User: The target is a CBS domain containing protein from Bacillota.

Target sequence: MQLKNIMTSDVSTIDTNSTVQDAAKIMNDLDVGIVPVCSGQKPVGVVTDRDIVLRNTAQGGDINTPIEQVMSDDPVYGTPDMSPQEAAQLMSEKQIRRLPIVENDNIVGIISLGDLSTESRTDMEAGKALSTISTPSRPEK

Starting minibinder: EGLMEDMIELARNYPFPSEEAFYKVFLQLRRAYTSPNSQYIDEYYANMSDEELEEIYQEALEILNQ

The two are predicted to dock like this:
Amino acid sequence: MQLKNIMTSDVSTIDTNSTVQDAAKIMNDLDVGIVPVCSGQKPVGVVTDRDIVLRNTAQGGDINTPIEQVMSDDPVYGTPDMSPQEAAQLMSEKQIRRLPIVENDNIVGIISLGDLSTESRTDMEAGKALSTISTPSRPEK
Amino acid sequence: EGLMEDMIELARNYPFPSEEAFYKVFLQLRRAYTSPNSQYIDEYYANMSDEELEEIYQEALEILNQ
């Protein structure tokens, strides 16, 4: 089984010319903490709810602030040919709940812990990965 | 890195117009570290009591008021 068979292929993204307001609307509508930022189909970064607080809200910025000023430039991506076990391992190592899926410099999907859990009810190997993600972690710095 | 470190960084590097403004930022950042819908998983902060989280705010507030 590969991620392309279970991932969400209709990915809600924003363009590099989008604003904090655009990102926040997607986060609220989909109840998620991350939005991929793209130039066309090419991913250039991601923006998280933490990014908005630290780089916009805390600095007195407004909702019209360009997302490029706020976004993270060190995103973690998966590939569509990864197995659910490989994705779960990566998400556990990075301590993330959602993983954008990129192929040939194009965003092609996004996968969540929920997607992996749903498949584990029909495939027991993906269920092990979710129990591993519950392992406590704390940043060292 | 963590909620405490982010709050200390903000307290040291950014002027806030009021304590109320600083507390509002704390609440938003706290949500980013504790909400199950946030991108990053940090069980350490997600399992903290409200009192422990409030202590983080009070430490950062002391730095802000220096």

Advisor: Every structure and binding effect discussed here is computed, not measured.

User: The first candidate changes E to D at position 43, where the binder's third helix grazes target S134, T135 and P136. Is it likely to be stickier?

Advisor: No, likely unchanged. D43 only brushes target T135 and P136, so shortening this peripheral acid probably matters little. The starting design remains the parent.

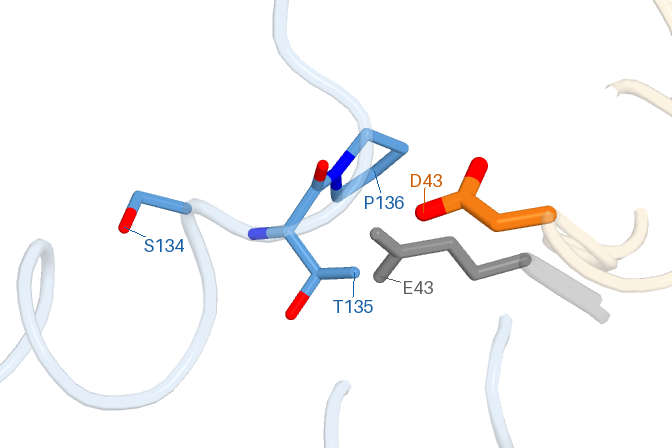
E to D at position 43, with the old side chain gray, the new one orange, and target S134, T135 and P136 blue. Throughout, dashed lines are the polar contacts of just the one model drawn; the description keeps to bonds found in a majority of the models.

User: Binder loop residue N37 touches and hydrogen-bonds to target D31, and its backbone bonds to that of target G33. With N to L at position 37, is predicted binding tightened or loosened?

Advisor: Loosened, by the look of it, so N37 stays. The candidate cannot be placed reliably on the target. A purely hydrophobic side chain may be unsuitable beside the acidic D31.

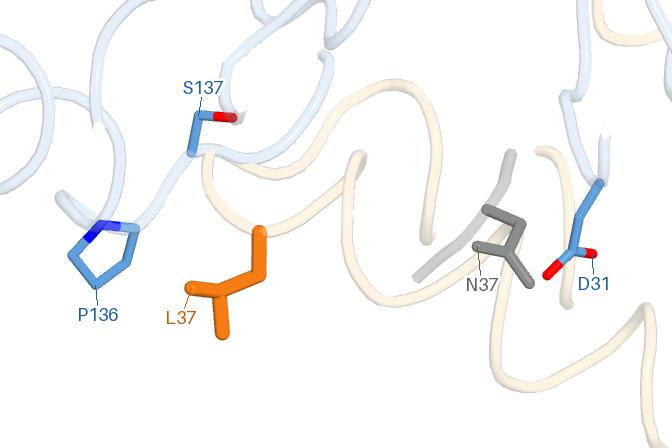
N to L at position 37, overlaid on the parent's pose near target D31, P136 and S137.

User: Binder Q39 lies against target I34, T48, I96 and R98, and hydrogen-bonds to the backbones of R97 and R98. Predict the consequence of Q to Y at position 39.

Advisor: Probably no change in engagement. Y39 keeps the contacts with I34, T48 and I96 and the backbone bond to R97, which may be what counts here. The R98 contacts disappear, as does binder S38's hydrogen bond to target D49. The parent stands.

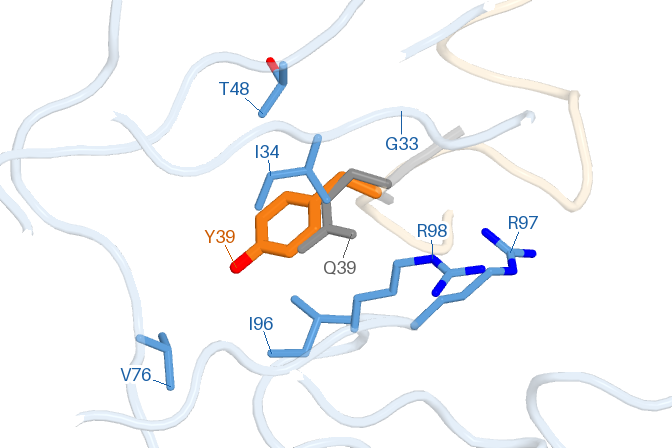
Q to Y at position 39, among target I34, T48, I96, R97 and R98.

User: Binder E5, in the first helix, makes no lasting target contact. Give a verdict on E to R at position 5: tighter, looser or the same?

Advisor: The same, as predicted. R5 finds no steady partner either, which probably explains why reversing the charge is tolerated. E5 stays.

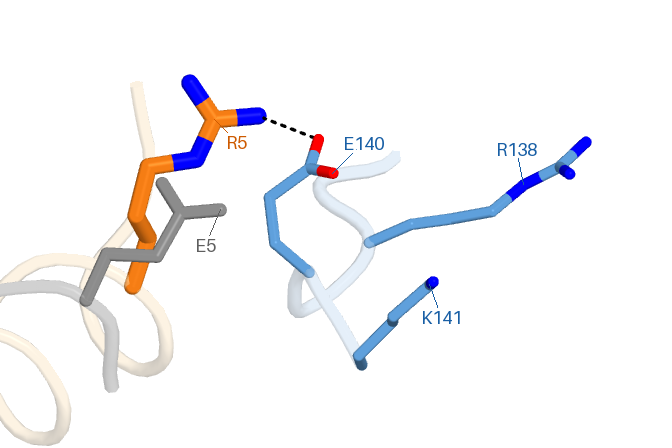
E to R at position 5, with target R138, E140 and K141.

User: Binder A32, in the second helix, rests against target R50. Is A to V at position 32 likely to make the binder stickier?

Advisor: Yes, likely far stickier. V32 reaches both D49 and R50 on the target helix. Binder Y40 also gains contact with R50, while binder Y33 stops leaning on it. The branched side chain plausibly fills space that alanine leaves empty. This candidate becomes the parent.

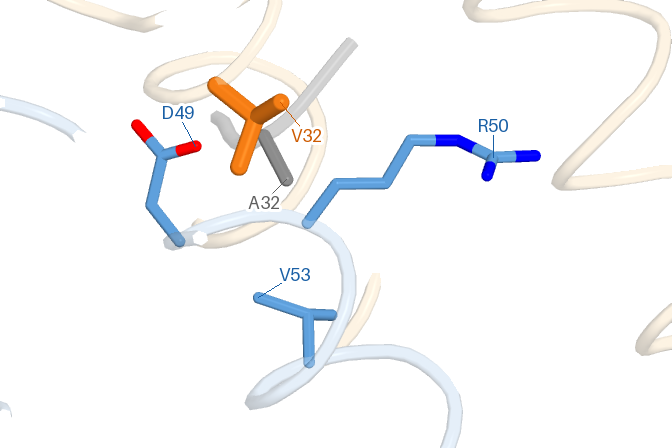
A to V at position 32, beside target D49, R50 and V53.

User: Binder L29, on the same helix, meets target V53 and L54. With L to A at position 29, does modelled binding tighten or loosen?

Advisor: It appears to loosen. A29 only skims V53, and a new contact between binder I41 and target I133 does not compensate. Alanine is probably too short to cover this hydrophobic patch, so L29 stays.

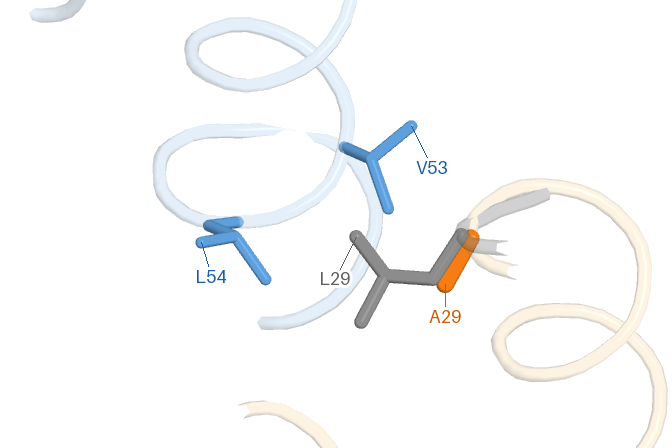
L to A at position 29, facing target V53 and L54.

User: Binder loop residue S38 hydrogen-bonds to target D49. Predict what S to Q at position 38 does to engagement.

Advisor: Probably much weaker engagement. No dependable bound arrangement emerges, so the cause is uncertain. Glutamine can form hydrogen bonds, but may be too long for a space suited to serine. The parent keeps S38.

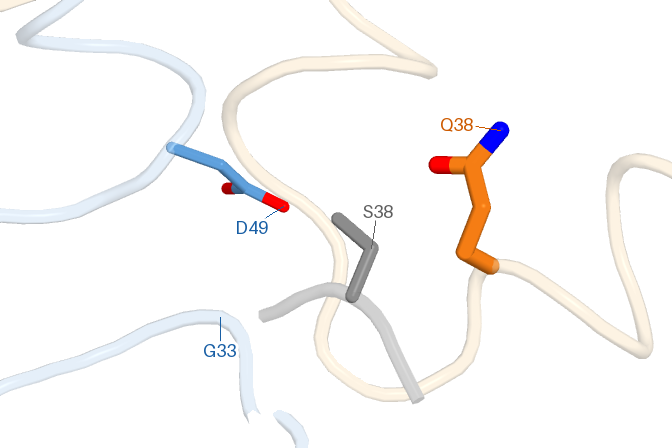
S to Q at position 38, overlaid on the parent's pose near target G33 and D49.

User: Binder Q28, in the second helix, touches target V53 and T57 and hydrogen-bonds to T57. What is the verdict on Q to W at position 28?

Advisor: Much looser, in the prediction, with no trustworthy placement of the binder. Tryptophan probably cannot reproduce glutamine's bond to T57, and its bulk may add to the trouble. Q28 stays.

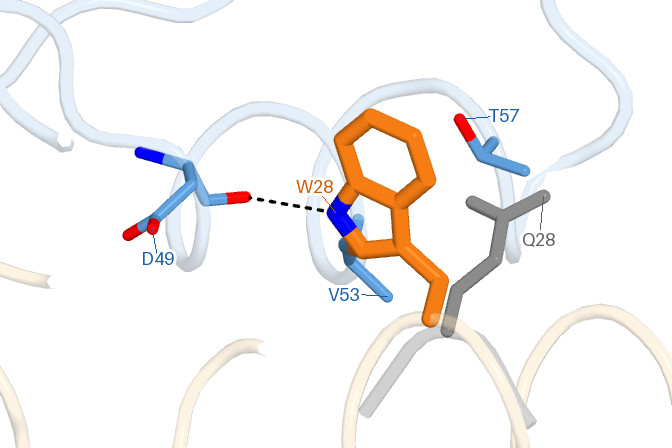
Q to W at position 28, with target D49, V53 and T57.

User: Back at binder S38, the partner of target D49, is S to L at position 38 likely to make the binder stickier?

Advisor: No, likely far less sticky. L38 makes only glancing contact with target V32, G33 and D49, and binder N37 loses its backbone bond to G33. Together with glutamine, this suggests a need for a small hydrogen-bonding side chain. The change is dropped.

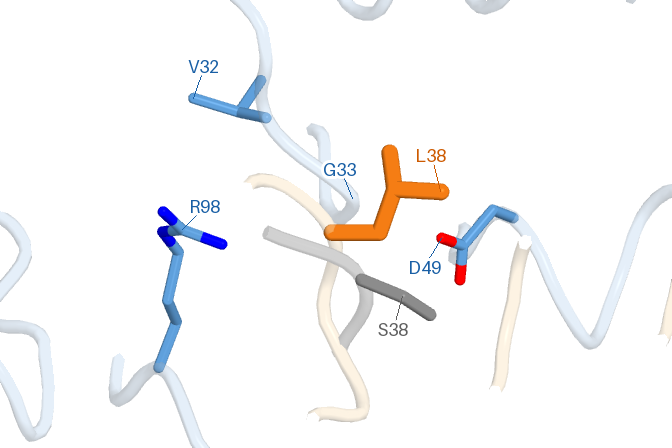
S to L at position 38, near target V32, G33, D49 and R98.

User: Binder L10, in the first helix, sits against target L54 and A58. With L to H at position 10, is predicted binding tightened or loosened?

Advisor: Greatly loosened, by the look of it. H10 scarcely reaches target L54 and T57, and binder F16 loses contact with A58. The polar ring seems a poor substitute for leucine on this hydrophobic surface. L10 stays.

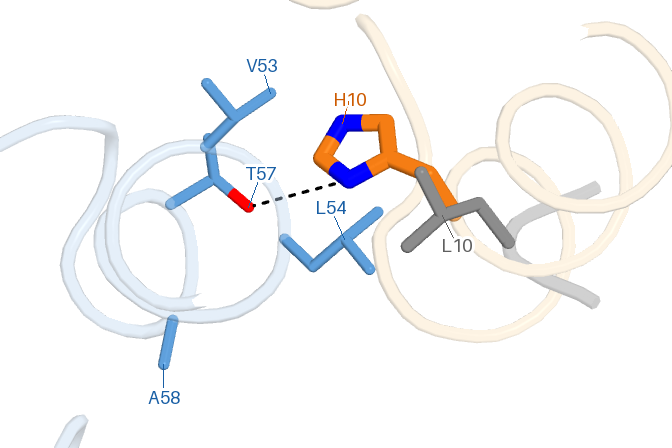
L to H at position 10, facing target V53, L54, T57 and A58.

User: Binder E1, at the chain's tip, just brushes target P139. Predict the consequence of E to M at position 1.

Advisor: Probably stronger engagement. M1 settles against target R50, and binder Q39 gains a backbone hydrogen bond to target D49. Flexible, nonpolar methionine may cover the hydrocarbon stretch of the arginine. The new parent carries M1 and V32.

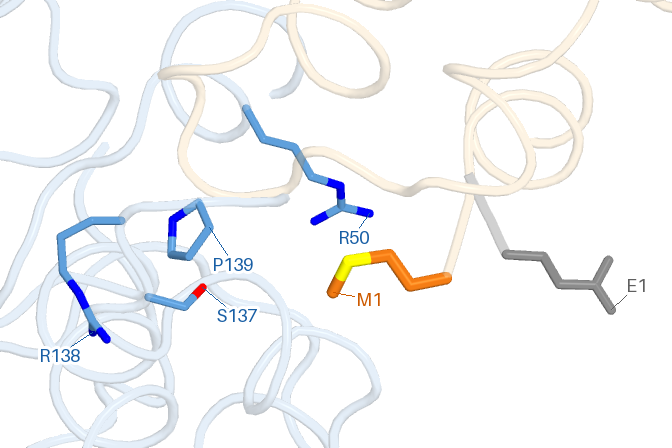
E to M at position 1, with target R50, S137, R138 and P139.

User: Binder Q28 still touches target V53 and T57, with a hydrogen bond to the latter. Give a verdict on Q to V at position 28.

Advisor: Far looser, as modelled. V28 keeps V53 but loses T57, and the binder shifts on the target. As with tryptophan, the likely problem is losing a polar group that reaches T57. The parent is unchanged.

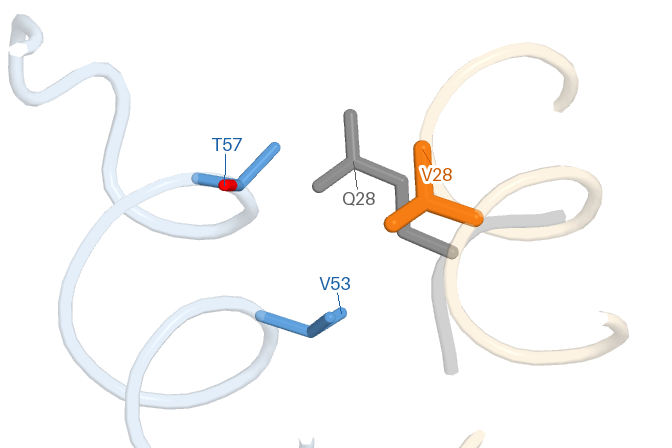
Q to V at position 28, beside target V53 and T57.

User: Binder N37 now hydrogen-bonds to target D31 and R97, besides its backbone bond to G33. Is N to H at position 37 likely to make the binder stickier?

Advisor: No, likely unchanged. H37 lacks the bonds to D31 and R97, but still lies against D31 and keeps the backbone bond. The lost bonds therefore seem dispensable when the replacement is polar. N37 stays.

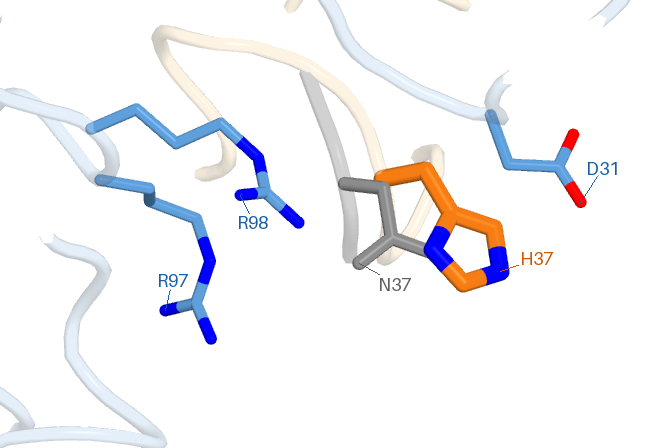
N to H at position 37, near target D31, R97 and R98.

User: In this parent, binder Q39 touches target G33, I34 and I96 and hydrogen-bonds to D49, R97 and R98. With Q to Y at position 39 here, is predicted binding tightened or loosened?

Advisor: Seemingly neither. Y39 keeps that packing and its backbone bonds to D49 and R97, adding target T48 and losing R98. Binder S38 trades D49 for bonds to R97, while binder Y40 leaves T48 and gains a backbone bond to R97. These exchanges may cancel out. Q39 stays.

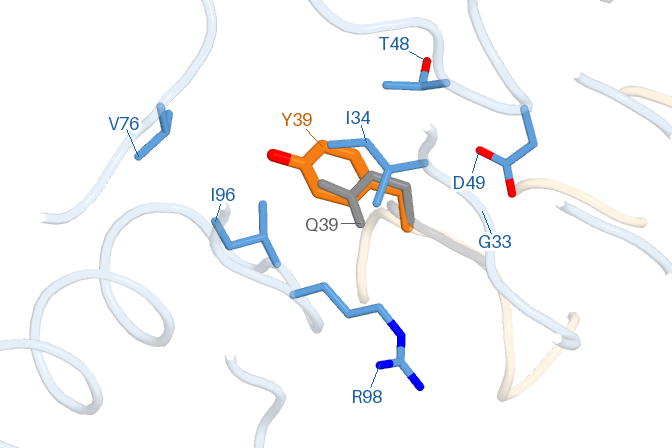
Q to Y at position 39, among target G33, I34, T48, D49 and I96.

User: Returning to binder N37 and its bonds to target D31, G33 and R97, predict the consequence of N to T at position 37.

Advisor: Probably no change in engagement. Like histidine, T37 keeps only the D31 packing and the G33 backbone bond. Binder S38 gains a backbone bond to R97, and binder I41 gains one to target Q95 while touching I96. The position seems to accept varied polar residues, and the parent stands.

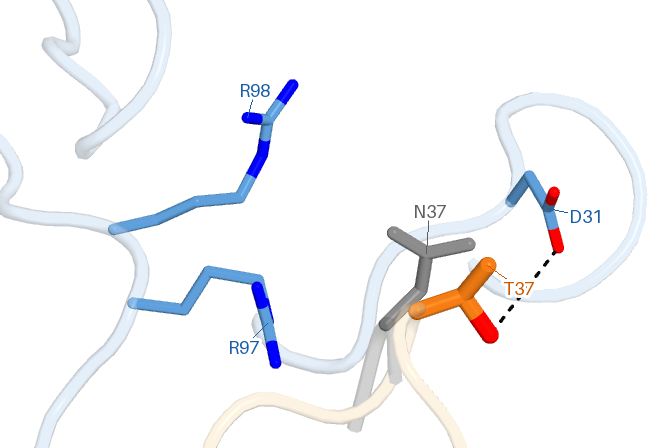
N to T at position 37, near target D31, R97 and R98.

User: Binder loop residue Y40 nestles among target T48, R50 and I96. Is the verdict on Y to R at position 40 tighter, looser or the same?

Advisor: Much looser, by prediction. R40 puts a positive charge near target R50, the binder shifts, and binder M1 loses its R50 contact. Repulsion and the loss of aromatic packing probably both contribute. Y40 stays.

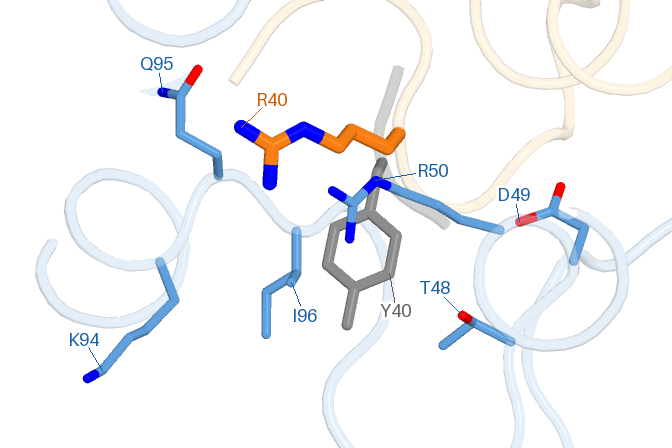
Y to R at position 40, among target T48, R50, Q95 and I96.

User: Binder loop residue I41 only grazes target R97. Is I to F at position 41 likely to make the binder stickier?

Advisor: Yes, likely stickier. F41 rests against R97, and binder Y40 gains contact with target Q95. A flat aromatic ring plausibly offers arginine a broader surface than isoleucine does. F41 joins M1 and V32 in the parent.

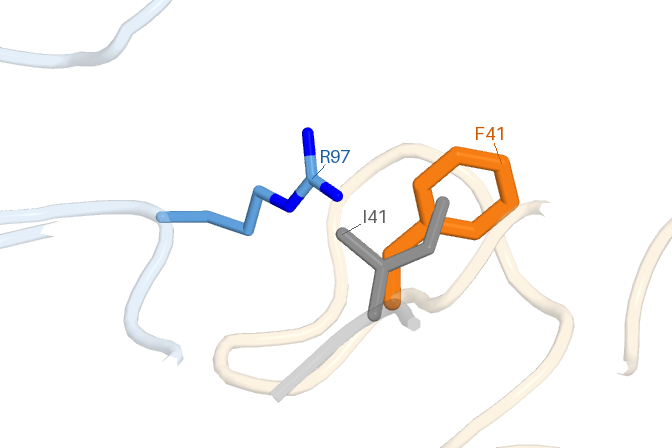
I to F at position 41, beside target R97.

User: Binder M4, in the first helix, has no persistent target contact. With M to R at position 4, is modelled binding tightened or loosened?

Advisor: Greatly loosened, by the look of it, and the bound position is uncertain. Interface contacts do not explain this, though methionine might support the binder's own fold. M4 stays.

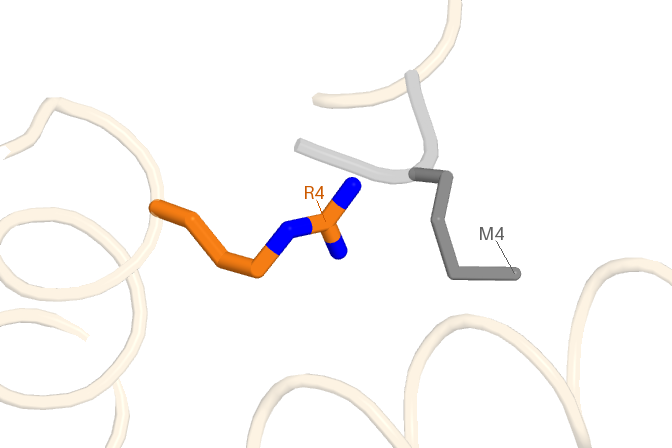
M to R at position 4, overlaid on the parent's pose, with no target residue close enough to draw.

User: Which candidate comes out best overall?

Advisor: The one combining E to M at position 1, A to V at position 32 and I to F at position 41. It is predicted to bind far better than the start, with a confidently modelled interface.

Its sequence: MGLMEDMIELARNYPFPSEEAFYKVFLQLRRVYTSPNSQYFDEYYANMSDEELEEIYQEALEILNQ

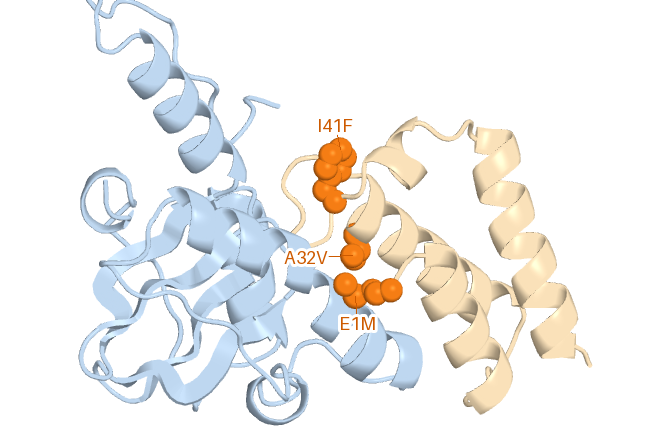
The whole final complex, with the target pale blue, the binder pale orange and the side chains that differ from the start as orange spheres.

User: What does this target want from a binder?

Advisor: The predictions favor hydrophobic coverage of the target helix from D49 to A58: binder L10 against L54, L29 against V53 and L54, and V32 against D49 and R50. They also favor well-sized polar side chains, with binder Q28 reaching target T57 and the small S38 meeting target D49.

The target's arginines appear to welcome nonpolar surfaces. Binder M1 and Y40 flank R50, which also forms a salt bridge with binder D6, and binder F41 covers R97. Binder positions 37 and 39 are more forgiving, probably because they bond through the backbone: N, H or T serves at 37, and Q or Y at 39.

The predictions disfavor positive charge at binder position 40, larger residues at 38, valine or tryptophan at 28, alanine at 29, histidine at 10 and leucine at 37. They also warn against arginine at 4, even though M4 has no steady contact with the target.